Scientist: The target is a ricin B lectin domain-containing protein from Pisolithus.

Target sequence: MAITPGKYRIATALNRERSIGVDPRTNDAHKRVIVVPEDFPIQASLWRVDSTEADGVYLLSVLGADAVDTDAKVFANYGVDSQKWRIGTNSHPDGYFIRRVDNNLTWFLPETTDFTQVELKEHQIGIGKNFLFHFEPLVGDE

Starting nanobody: QVQLQESGGGLVQAGGSLRLSCAASGNISILDTIGWYRQAPGKEREFVAAIILGVTLVYADSVKGRFTISRDNAKNTVYLQMNSLKPEDTAVYYCASKPHDYWGQGTQVTVSS

Here is the predicted structure of the unmutated complex.
């Protein structure tokens, strides 16, 4: 059930062909974490998962920016303290939830339209695919 | 792997300019964002500038218009051109490839009034 640290494409369980990442073309130091258009370079949705001292708790980064939340929305931010995320499965072995370590606020994708930002919402019983993500390992170095 | 070596720090008067260099050993991965961070005495480290995918330039608000990050592929080196320097820019400047694994040793920049 644990994720092996490494490089991953993150996809939404709503549609496995839709990747989660950032817009690499903007000059923002605080980038929105979004559904990435299919024509974006793969690096825009290429995540690094790093372990922490706690089982099931990880650091997530994309293009060198760490995943954080602000006002119940997920961002990738440069130069601030890293935020820890609990990543695991519930009764859905094909998908993972990504949750704050201090409460039940969980990555939530309201729809799969390009540029839709990932939000945080309370994880409720009867998990919908809006709360689930696939972690697809990447082969080789990039 | 990437090893990073900063150079170009020193003492400069306010209003002056300084150019920092970050020499990388090995190939810089497109997945590694090369950037500059700084830490003043008694303060937390802060982001200064980064190059994303070799082309997109990102700056902290405090340095926009004064600092320019650039890359020389032939020399495998990233630069930070610092113009219109202020005493508040005094810090140890670090070159980093993502804040987790690859950091240089730092170079001191001191801006006198």
């Amino acid at each position: 059930m644990a994720i092996t640290p490494g490089k991953y494409r993150i996809a939404t369980a709503l549609n496995r062909e839709r990747s989660i990442g950032v817009d690499p073309r903007t000059n923002d130091a605080h980038k929105r974490v979004i559904v990435v258009p299919e024509d974006f370079p793969i690096q825009a949705s290429l995540w690094r998962v790093d372990s922490t001292e706690a089982d099931g708790v990880y650091l997530l980064s994309v293009l060198g920016a760490d995943a954080v939340d602000t006002d119940a929305k997920v961002f990738a931010n440069y130069g601030v303290d890293s935020q820890k995320w609990r990543i695991g499965t519930n009764s859905h072995p094909d998908g993972y939830f990504i949750r704050r370590v201090d409460n039940n606020l969980t990555w939530f994708l309201p729809e799969t339209t390009d540029f839709t930002q990932v939000e945080l919402k309370e994880h409720q019983i009867g998990i919908g695919k809006n709360f689930l993500f696939h972690f697809e390992p990447l082969v080789g170095d990039e | 792997q990437v090893q990073l070596q900063e150079s170009g720090g020193g003492l400069v008067q306010a209003g002056g300019s300084l150019r920092l260099s970050c020499a990388a050993s090995g190939n810089i991965s497109i997945l590694d964002t090369i950037g500059w961070y700084r830490q003043a005495p008694g303060k937390e480290r802060e982001f200064v500038a980064a190059i994303i995918l070799g082309v997109t330039l990102v700056y902290a608000d405090s340095v926009k218009g004064r600092f320019t990050i650039s890359r020389d592929n032939a020399k495998n080196t990233v630069y930070l051109q610092m113009n219109s320097l202020k005493p508040e820019d005094t810090a140890v400047y670090y070159c980093a490839s993502k804040p987790h694994d690859y950091w240089g040793q730092g170079t001191q920049v001191t801006v006198s009034s």

All structures and binding effects here are computed, not measured.

Numbering sequentially along each chain, what does V58Q do?

Colleague: The binder's Val58, in CDR2, rests against the target's loop residues Asn27 and Ala29. With glutamine, predicted binding is greatly reduced, so the starting design remains the running best. No reliable pose emerges, but a longer, polar side chain may fit poorly where compact valine sat.

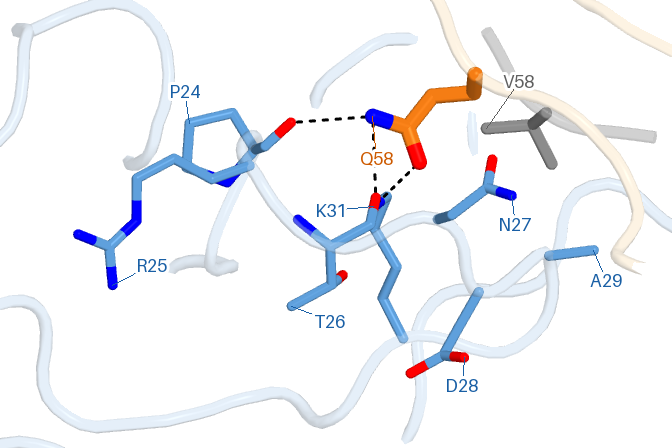
V58Q, with the old side chain in gray, the new in orange, and target residues, including Asn27 and Ala29, in blue. Dashes in these pictures mark polar contacts in a single prediction; the description keeps to bonds found in a majority of the models.

Scientist: What about L53M?

Colleague: Leu53, also in CDR2, touches target Pro24, Gln43 and Leu63. Predicted binding is essentially unchanged, and leucine stays. Methionine keeps only the Gln43 contact, while binder Tyr59 and Lys64 gain hydrogen bonds to target Asn27, which may offset the loss.

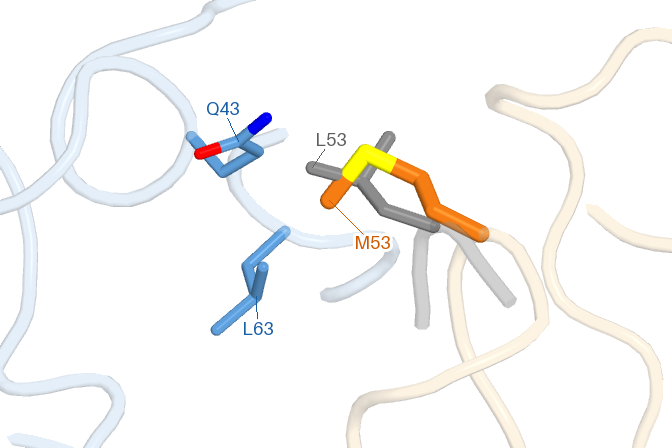
L53M near target Gln43 and Leu63, with the old binder laid onto the new pose.

Scientist: And P99E, in CDR3?

Colleague: Pro99 only grazes target Asp66. This variant is expected to be a much stronger binder and becomes the running best. Glu99 lies against target Leu63 and hydrogen-bonds through its backbone to target Arg48. Binder Ile52 and Thr56 also gain contacts with target Pro24 and Arg25, respectively, while binder Leu31 leaves target Leu46. Removing proline's rigid ring probably lets the loop settle more closely, though the new charge could matter too.

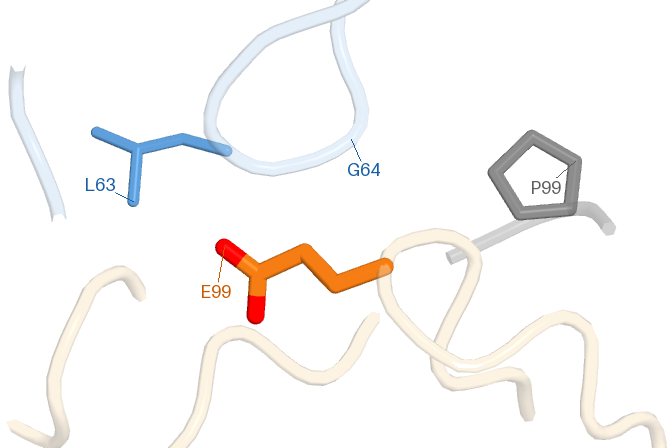
P99E near target Leu63 and Gly64, with the old binder superimposed on the new pose.

Scientist: With Glu99 in place, how does I52L+Y59H fare?

Colleague: In CDR2, Ile52 contacts target Pro24 and Tyr78, and Tyr59 brushes target Ala29. The modelled interaction stays about as strong, so neither change is kept. Leu52 holds on to Tyr78 but not Pro24, His59 only skims target Asn27 and Ala29, and binder Thr56 loses its packing against Asn27. A similarly sized aliphatic residue seems tolerable at 52.

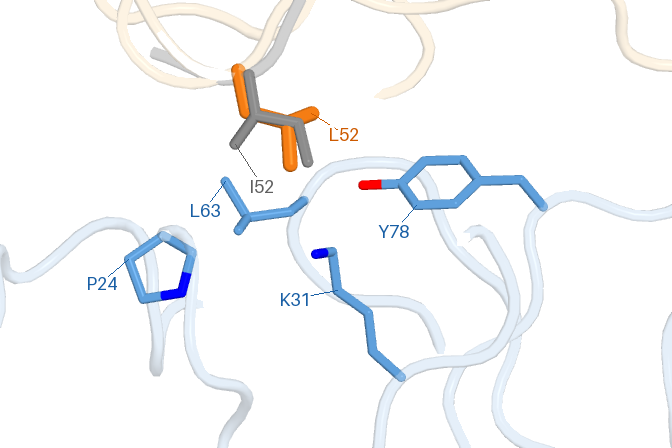
I52L among target Pro24, Lys31, Leu63 and Tyr78.

Scientist: What happens with L53V?

Colleague: In the running best, Leu53 spans target Pro24, Pro41, Gln43 and Leu63. The modelled interaction gets much weaker, and the change is dropped. Val53 makes no lasting target contact, and binder Ile52, Thr56 and Glu99 lose packing too. Since methionine is tolerated, the position may need more reach than valine has, or may accommodate branching next to the backbone poorly.

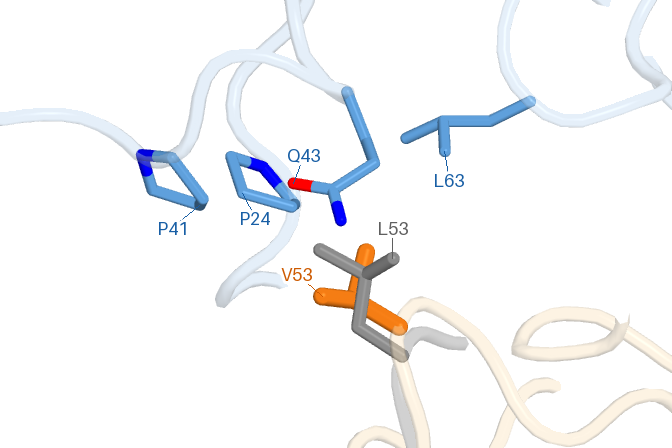
L53V with target Pro24, Pro41, Gln43 and Leu63.

Scientist: How about V58Y?

Colleague: Val58 still sits against target Asn27 and Ala29. The tyrosine variant is expected to be a far weaker binder, so valine stays. As with glutamine, the pose is too uncertain to read contacts from. Both replacements are larger and more polar than valine, suggesting that this spot suits a small nonpolar group.

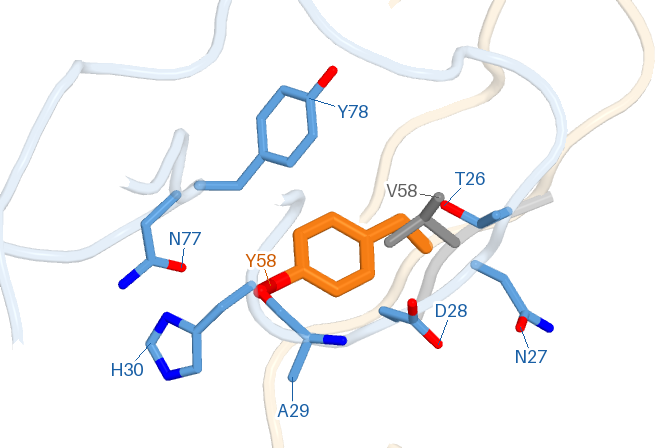
V58Y with nearby target residues, including Asn27, Ala29 and Tyr78.

Scientist: What does K98Y do?

Colleague: Lys98, in CDR3, forms a salt bridge with target Asp66 and a hydrogen bond to the backbone of target Gly64. Predicted binding is about the same, and lysine is retained. Tyr98 lies along target Arg48 and the stretch from Ser61 to Gly64, hydrogen-bonding to Ser61. Binder Glu99 trades its contacts with target Arg48 and Leu63 for a backbone hydrogen bond to target Lys7. The ring's broad packing plausibly compensates for the lost salt bridge.

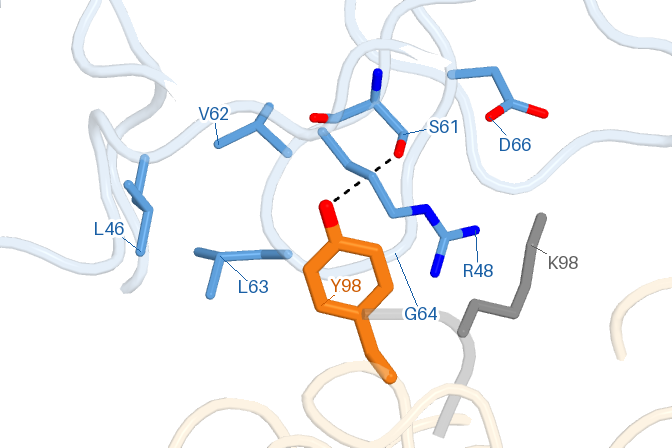
K98Y with target residues including Arg48, Ser61, Gly64 and Asp66.

Scientist: And L53V+D101W together?

Colleague: Leu53 covers target Pro24, Pro41, Gln43 and Leu63, while Asp101, in CDR3, leans on target Arg48 and forms a salt bridge with it. Predicted binding is sharply reduced, and the pair is discarded. Val53 reaches only Gln43, and Trp101 touches target Asp50 instead of Arg48. L53V alone already causes a large predicted loss, so the tryptophan's own effect is unclear.

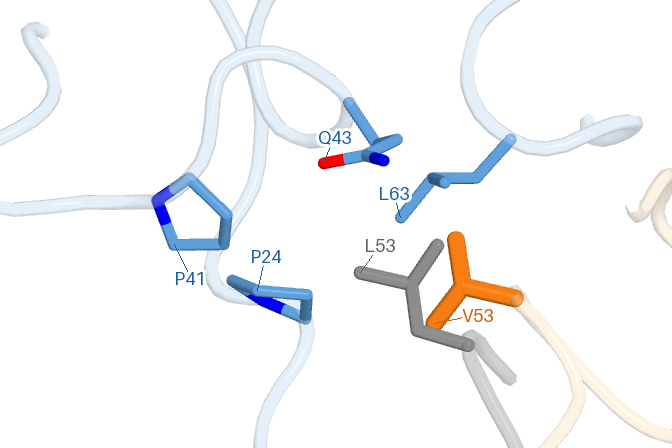
The L53V change of this pair, beside target Pro24, Pro41, Gln43 and Leu63.

Scientist: What comes of L53I+Y59L?

Colleague: Leu53 starts on that same patch, and Tyr59 has only a glancing contact with target Ala29. The modelled interaction gets weaker, leaving the running best as it is. The pose shifts, Ile53 has no stable target contact, and Leu59 makes a backbone-to-backbone hydrogen bond with target Asn27. Isoleucine branches next to the backbone as valine does, which fits a shape preference at 53, although Y59L may contribute.

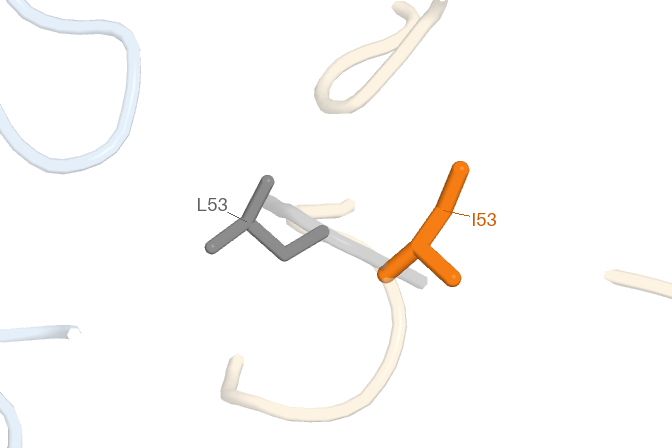
L53I with the old binder laid onto the new pose and no target residue close enough to draw.

Scientist: How does I52R turn out?

Colleague: Ile52 lies against target Pro24 and Tyr78. With arginine, the design is expected to be a weaker binder and is set aside. The binder shifts, Arg52 touches target Leu63 instead, and neighbouring Leu53 loses target Pro24 and Gln43. A long, charged side chain probably suits this largely nonpolar patch poorly.

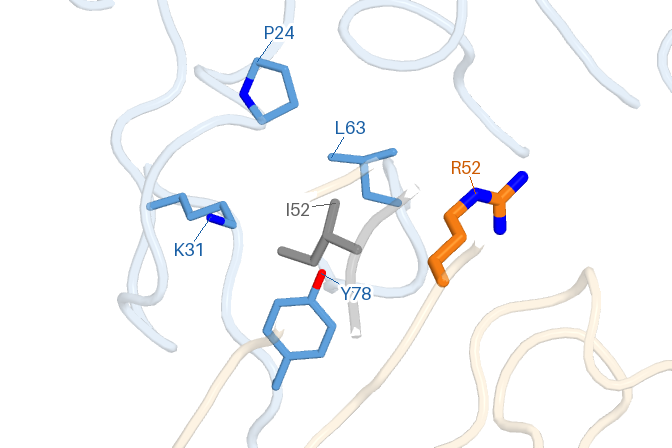
I52R among target Pro24, Lys31, Leu63 and Tyr78.

Scientist: And I52F?

Colleague: This replaces the same isoleucine, next to target Pro24 and Tyr78. Predicted binding is greatly reduced, so Ile52 remains. Phe52 moves onto target Leu63 and Gly64, binder Leu53 loses Leu63, and binder Thr56 loses packing against target Arg25 and Asn27. Like arginine, the ring may be too large to sit here without disturbing the rest of CDR2.

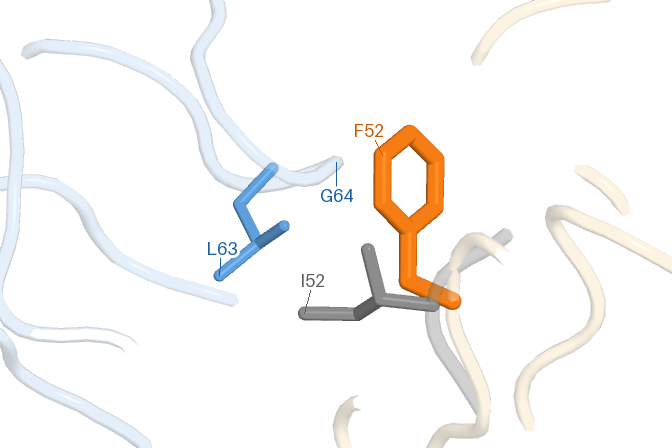
I52F near target Leu63 and Gly64, with the old binder overlaid on the new pose.

Scientist: What about T33A, in CDR1?

Colleague: Thr33 makes only faint contact with target Leu63 and Tyr78. The modelled interaction gets stronger, and T33A joins P99E in the running best. Ala33 nestles against Leu63 and binder Asp32 now meets target Gln43, although binder Ile52 loses target Pro24. A small methyl side chain likely fits the target's leucine more easily than bulkier, partly polar threonine.

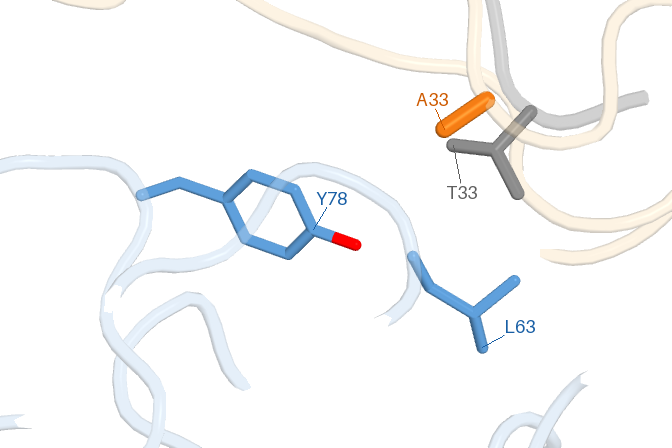
T33A beside target Leu63 and Tyr78.

Scientist: On that design, what does H100E do?

Colleague: His100, in CDR3, hardly reaches target Lys7 and Arg48. Predicted binding is effectively unchanged, so the change is not carried forward. Glu100 is just as marginal. Its charge complements both target residues, but it forms no salt bridge, which may be why nothing is gained.

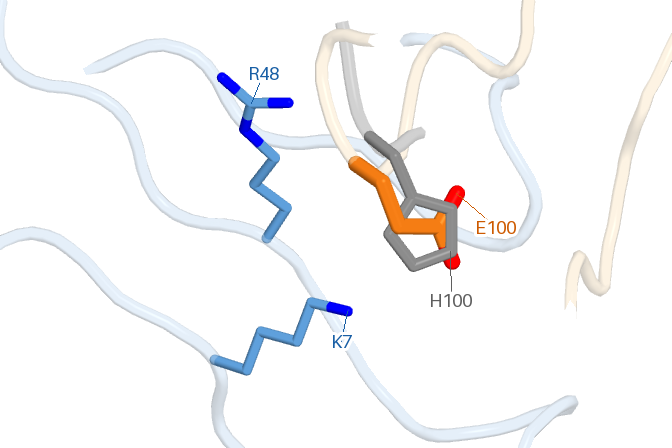
H100E near target Lys7 and Arg48.

Scientist: How does D32T+K98Q compare?

Colleague: Asp32, in CDR1, touches target Gln43. Lys98 has its salt bridge to target Asp66 and, in this design, a backbone hydrogen bond to target Arg48. The variant is expected to be a much weaker binder, and neither change stays. Thr32 still touches Gln43, but Gln98 only rests on target Gly64, and binder Glu99 switches its backbone hydrogen bond from Arg48 to target Lys7. Losing the salt bridge without tyrosine's broad packing could explain this, but neither change is tested alone.

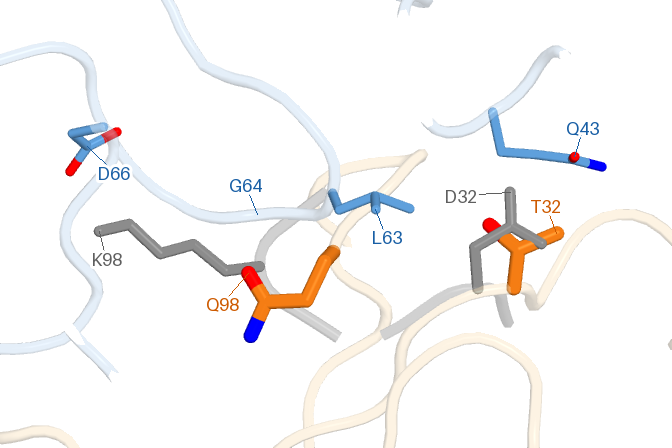
D32T+K98Q with target Gln43, Leu63, Gly64 and Asp66.

Scientist: And D32N+H100D?

Colleague: Again Asp32 contacts target Gln43, and His100 sits at the fringe of target Lys7 and Arg48. Predicted binding is improved, and both changes enter the running best. Asn32 touches target Leu63 as well as Gln43, and Asp100 forms a salt bridge with Lys7. A neutral amide may sit more comfortably beside leucine, and aspartate may place its charge better than the longer glutamate. The credit cannot be divided between them.

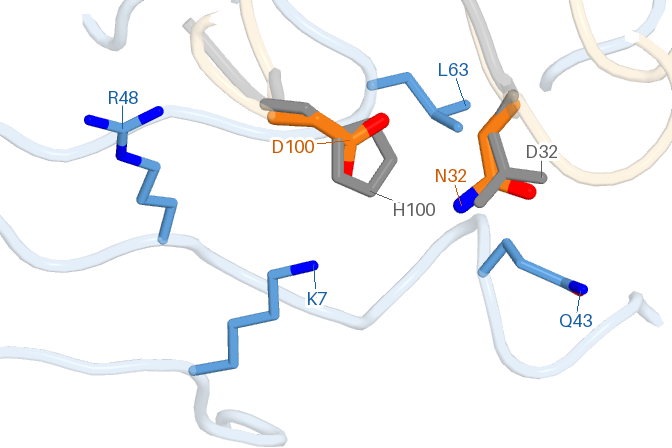
D32N+H100D with target Lys7, Gln43, Arg48 and Leu63.

Scientist: Which design is best overall?

Colleague: The one carrying D32N+T33A+P99E+H100D. It is expected to be a much stronger binder than the start, and its interface is predicted with confidence.

Final sequence: QVQLQESGGGLVQAGGSLRLSCAASGNISILNAIGWYRQAPGKEREFVAAIILGVTLVYADSVKGRFTISRDNAKNTVYLQMNSLKPEDTAVYYCASKEDDYWGQGTQVTVSS

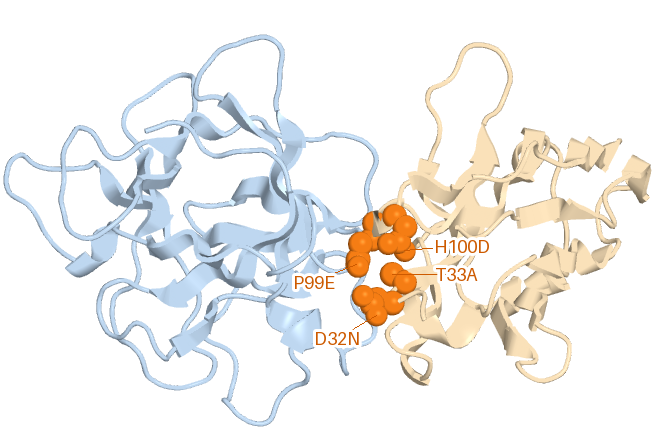
The final complex, with the target pale blue, the binder pale orange and the side chains that differ from the start as orange spheres.

Scientist: So what does this target want from a binder?

Colleague: The predictions favor closely fitted, mostly nonpolar packing around target Leu63 and Tyr78. On the binder, that means small alanine at 33, a medium aliphatic residue at 52, and leucine at 53, where methionine is tolerated. Compact Val58 and Thr56 meet the target loop around Asn27, binder Asn32 spans target Gln43 and Leu63, and framework Phe47 touches target Tyr78, though positions 47 and 56 are never varied.

In CDR3, they favor well-placed complementary charges. In the final model, binder Glu99 and Asp100 both form salt bridges with target Lys7, Lys98 pairs with target Asp66, and the loop's backbone hydrogen-bonds to target Arg48. Tyrosine is a workable alternative at 98.

They argue against glutamine or tyrosine at binder position 58, arginine or phenylalanine at 52, valine and probably isoleucine at 53, proline at 99, and the combination D32T+K98Q.